A binder for this site on a DUF6894 family protein from Methylobacterium crusticola faced two chemical demands: covering a nonpolar surface formed by strands and a helix, and accommodating the many acidic side chains around it.

Target sequence: MPQRFYFHLINVTAKIEDPDGVEADNLEQAEAEAISVIDAMRDNGDLILDSAEWRLEICDEDGRVIRSIRLTWDELFPERKSH

Starting minibinder, 86 residues: SEAERLRRRKEAALEEFREAKIENEEALLAALLLFLAIITANSFEEIERRRERVWARYERLKEEIPDPEGMEKVRRLLESIFEELQ

Every structure and outcome described here was computed, and none comes from a binding experiment.

In the starting model, binder helix 2 laid L29, L32, L33 and L36 across nonpolar target residues including F7, L9, I16 and V37. Helix 1 ran beside the target helix, while arginines of helix 3 met the acidic stretch from target E17 to E23. Each candidate added one mutation to the best design so far, the incumbent, and was compared with it.

## Candidate 1: S80A

Predicted affinity rose with S80A. Neither serine nor alanine at this helix 4 position made a lasting target contact, although binder L14 gained packing against target A40. Alanine's greater helix propensity may have steadied the binder, but the contacts did not establish a cause. The mutation was carried forward.

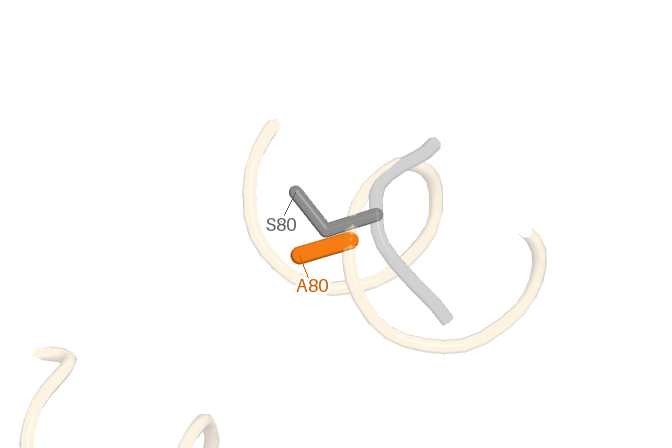
S80A is shown with the old side chain in gray and the new one in orange; target residues, blue in other close-ups, are too distant to appear. Dashes in these pictures mark polar contacts in a single prediction; the text goes by what most predictions agree on, which may be fewer bonds.

## Candidate 2: R53K

R53K left predicted binding essentially unchanged. The helix 3 arginine had rested against target D20 but also lay near the like charge of target R4, whereas lysine engaged neither consistently. Losing a contact may have been offset by relieving a repulsion. The incumbent was retained.

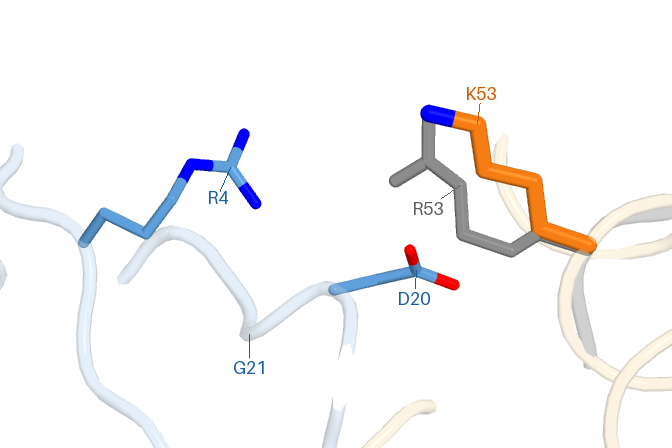
R53K is shown with target R4, D20 and G21.

## Candidate 3: L29V

The calculation strongly disfavored L29V. From helix 2, leucine had reached target L9, I16, L49 and W54. Valine no longer reached L49, and binder L33 also lost its contact with target I16. Shorter and branched close to the backbone, valine probably filled this nonpolar patch less well and was less suited to a helix. Leucine was kept.

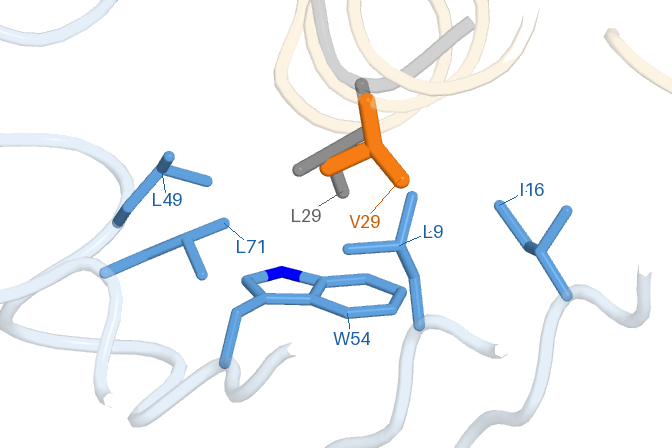
L29V appears among target L9, I16, L49, W54 and L71.

## Candidate 4: F17S

With F17S, predicted binding was much weaker. The helix 1 phenylalanine had covered target V37, A40 and M41 and made a backbone hydrogen bond to target N44. Serine only grazed A40, M41 and N44, and binder I39 lost contact with target E33. A small polar side chain presumably could not replace the ring against this largely hydrophobic face, and the mutation was discarded.

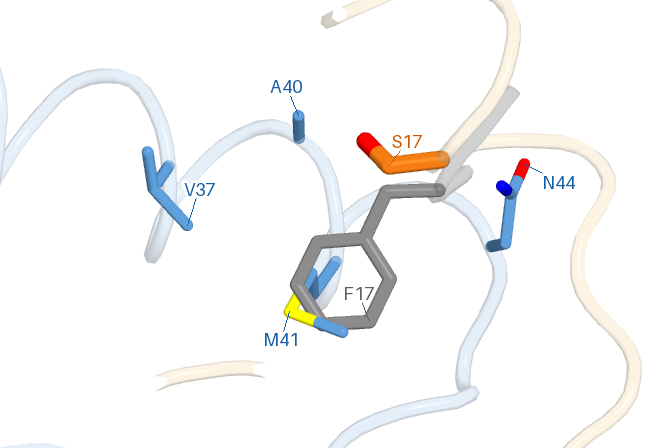
F17S is drawn beside target V37, A40, M41 and N44.

## Candidate 5: R50F

Predicted affinity fell sharply with R50F. The helix 3 arginine had formed a hydrogen bond to the backbone of target E23, whereas phenylalanine, whose side chain has no donor, found no stable partner. Contacts of binder L14 with target A40 and binder L33 with target F7 also disappeared, suggesting that the hydrogen bond helped seat the wider interface. R50 remained in place.

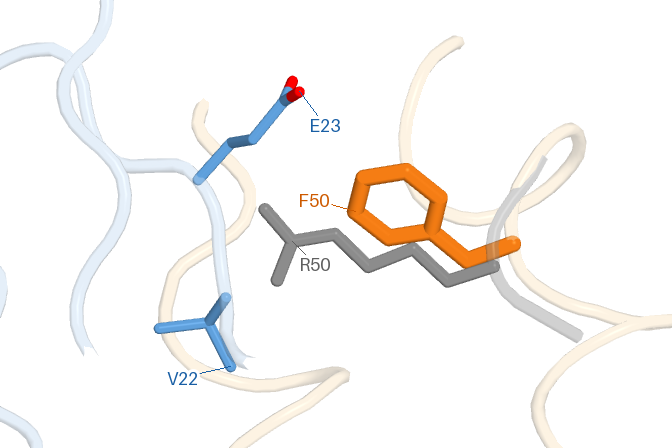
R50F is shown with target V22 and E23.

## Candidate 6: R53Q

R53Q was neither favored nor disfavored by the calculation. Glutamine preserved the packing against target D20, added a hydrogen bond to it, and removed the positive charge near target R4. Together with the lysine result, this suggested that position 53 tolerated several polar residues and that its contacts counted for little overall. The incumbent stood.

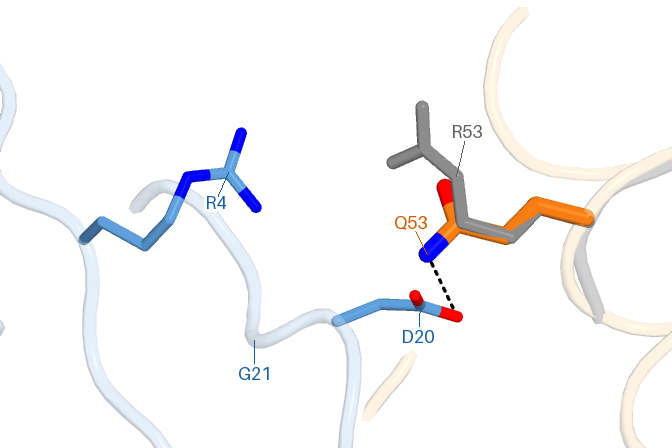
R53Q appears beside target R4, D20 and G21.

## Candidate 7: A12S

Predicted affinity held about level with A12S. This helix 1 position had no persistent target contact with either side chain, which probably explained its tolerance of a hydroxyl group. A new contact between binder L28 and target I48 brought no evident benefit, and alanine was kept.

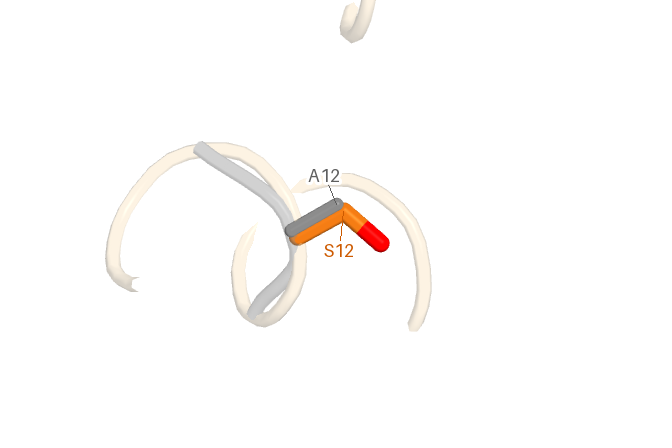
A12S is shown with no target residue near enough to draw.

## Candidate 8: I39L

By the score, I39L was comparable to the incumbent. Isoleucine in helix 2 had lain against target E33 and V37, while leucine only brushed these and target Q29. Elsewhere, binder R53 exchanged its proximity to target R4 for a salt bridge with target D20, and binder L32 lost target L71. These changes may have balanced out, and the mutation was not adopted.

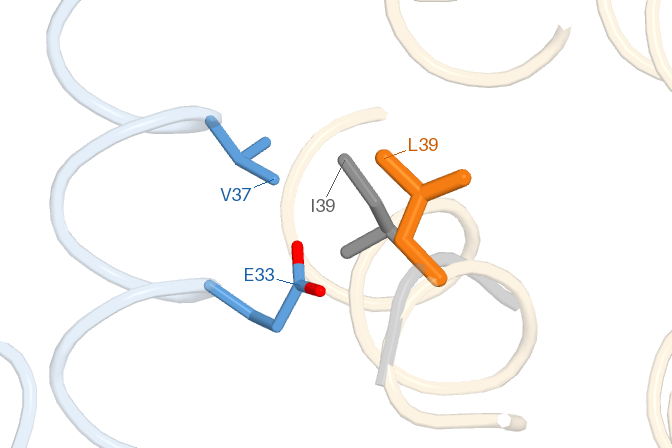
I39L is drawn with target E33 and V37.

## Candidate 9: E16R

Predicted binding was stronger with E16R. Neither residue at this helix 1 position touched the target consistently, but the pose shifted. Binder L14 moved from target S36, V37 and A40 onto M41, and binder R18 gained packing and a salt bridge with target D46. Replacing a negative charge with a positive one may have suited the acidic target at a distance. This candidate, which also carried S80A, became the incumbent.

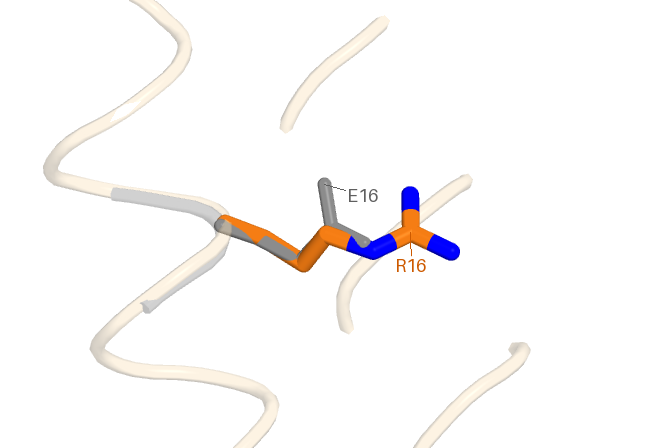
E16R is shown with the old binder laid onto the new pose and no target residue close enough to draw.

## Candidate 10: R57F

R57F made little difference to predicted affinity. The helix 3 arginine had hydrogen-bonded to the backbone of target E17 and lain against target D18 and P19; phenylalanine packed against E17 and D18 without that bond. The pose shifted, returning binder L14 to target S36 and V37 and separating binder R18 from target D46. New packing, including binder F17 against target V37, may have compensated. The incumbent was unchanged.

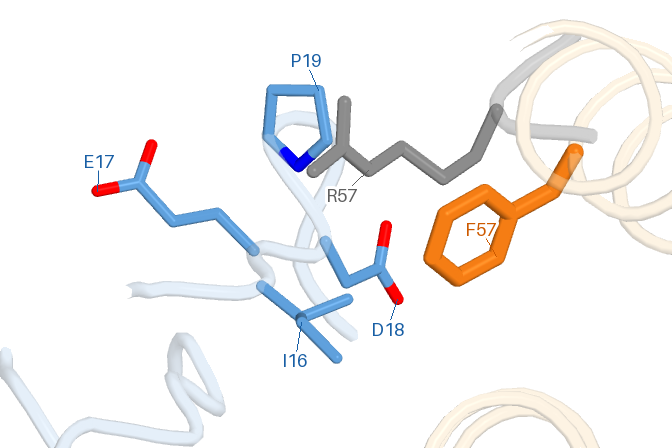
R57F appears with target I16, E17, D18 and P19.

## Candidate 11: R49Y

R49Y was inferior by the score. The helix 3 arginine had formed a salt bridge with target D25, and tyrosine made no lasting contact in its place. The pose also shifted, with the same changes at binder L14, F17 and R18 as in R57F. Since that candidate had been neutral, the missing charge pair was the likelier cause here. Arginine was retained.

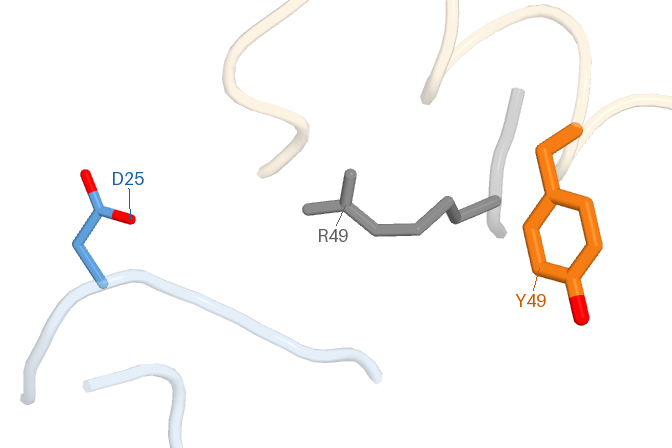
R49Y is shown beside target D25.

## Candidate 12: R18M

Predicted affinity fell with R18M. The helix 1 arginine had contacted target N44 and D46, forming a salt bridge with the latter. Methionine lay against target M41 and N44 instead, while binder L14 lost M41 and binder L32 lost target I38 and L47. The new packing apparently did not repay the loss of the salt bridge and these contacts, and the mutation was dropped.

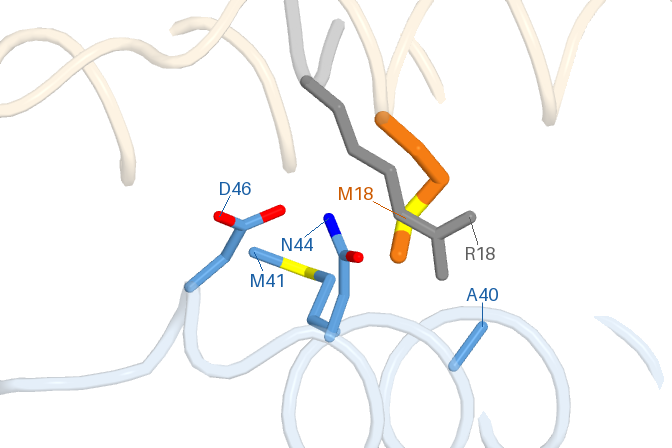
R18M is drawn with target A40, M41, N44 and D46.

## Candidate 13: R60Y

R60Y was strongly disfavored by the calculation. A salt bridge from this helix 3 arginine to target D20 disappeared, and tyrosine found no regular partner. Packing elsewhere was both gained, as between binder L36 and target V37, and lost, as between binder F35 and target M41. The result pointed to a need for positive charge beside this acidic loop. R60 was kept.

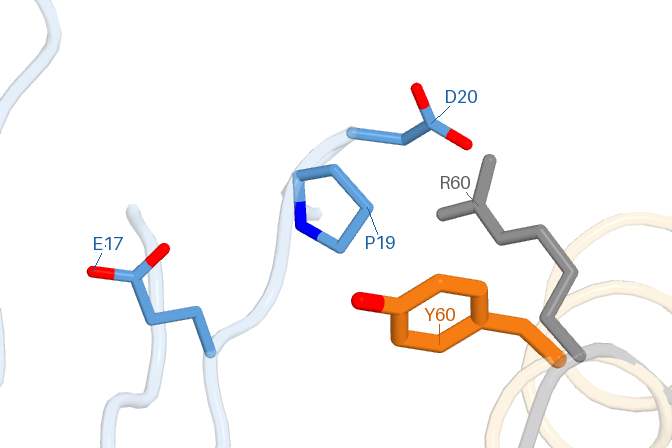
R60Y appears beside target E17, P19 and D20.

## Candidate 14: E46D

E46D gave weaker predicted binding. Despite their like charges, the helix 3 glutamate had packed against target D25 and hydrogen-bonded to its backbone. Aspartate, one methylene shorter, merely grazed target E23. Binder R49 also lost its salt bridge with D25, and binder N42 lost target Q29. Reach therefore seemed important, and new hydrogen bonds from binder E25 to target S51 did not make up the difference. The incumbent remained.

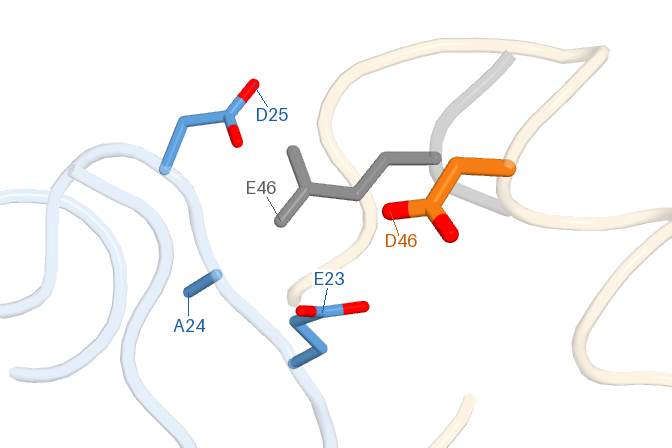
E46D is shown with target E23, A24 and D25.

## Candidate 15: A37K

The calculation favored A37K. Alanine in helix 2 had scarcely reached target F7 and V22. Lysine packed against both and against target D18, formed a salt bridge with D18, and hydrogen-bonded to the backbone of target G21. Binder L28 also gained contact with target L47. Lysine probably suited this boundary because its methylene groups covered nonpolar surface while its amine reached the acidic loop. The mutation joined S80A and E16R in the incumbent.

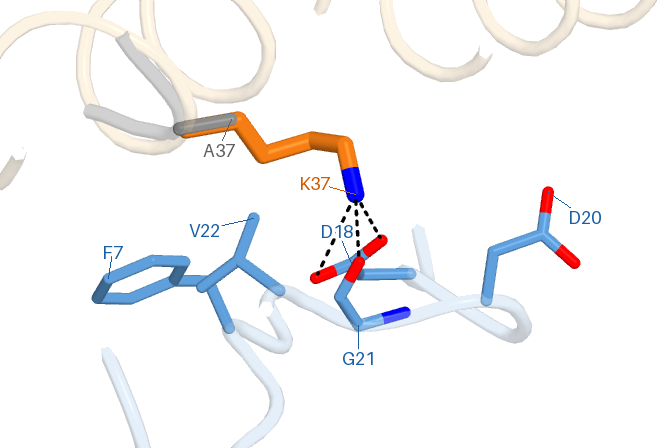
A37K is drawn among target F7, D18, D20, G21 and V22.

## Candidate 16: L36R

Predicted affinity fell steeply with L36R. Leucine in helix 2 had nestled among target F7, A34, I38 and L56. The arginine variant could not be placed reliably on the target, so its contacts could not be interpreted. The cost of burying a long, charged side chain in a hydrophobic pocket was a plausible cause. The mutation was rejected.

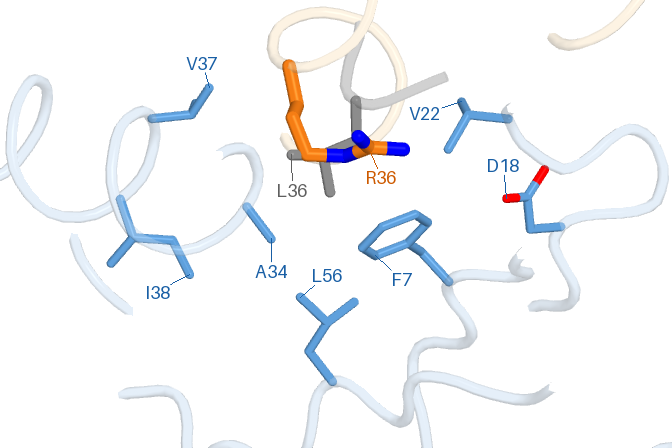
L36R is shown with target F7, D18, V22, A34, V37, I38 and L56.

## Final design and preferences of the site

The best design carried S80A, E16R and A37K. Its predicted binding was far stronger than that of the starting design, and its interface was modelled with confidence.

Final sequence: SEAERLRRRKEAALERFREAKIENEEALLAALLLFLKIITANSFEEIERRRERVWARYERLKEEIPDPEGMEKVRRLLEAIFEELQ

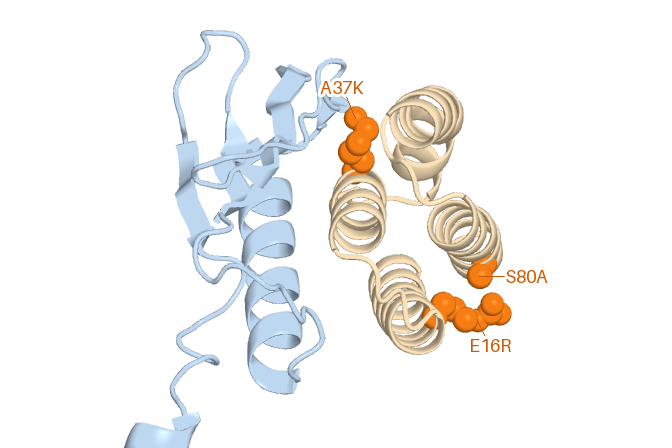
The final complex is shown with the target in pale blue, the binder in pale orange, and the side chains changed by S80A, E16R and A37K as orange spheres.

The predictions favored a hydrophobic center with side chains large enough to fill it. Binder L29, L32 and L36 carried much of the helix 2 interface, and binder F17 covered target M41. The roles of L29, L36 and F17 were supported by mutation, whereas that of L32 was inferred from contacts alone.

Around this center, the predictions favored long, positively charged side chains: binder R18 for target D46, K37 for target D18, R49 for target D25, and R50 for the backbone of target E23. Arginine was also preferred to tyrosine at binder position 60, although its salt bridge with target D20 was not among the final contacts. Charge was not the only consideration, since glutamate was preferred to aspartate at binder position 46, apparently for its reach to the target backbone. Away from direct contact, binder R16 and A80 were favored, while positions 12, 39, 53 and 57 tolerated the replacements tried.

On these predictions, the changes to avoid were shrinking the nonpolar side chains at binder positions 17 and 29, placing a charge at 36, shortening E46, and exchanging the arginines at 18, 49, 50 and 60 for uncharged, largely nonpolar residues.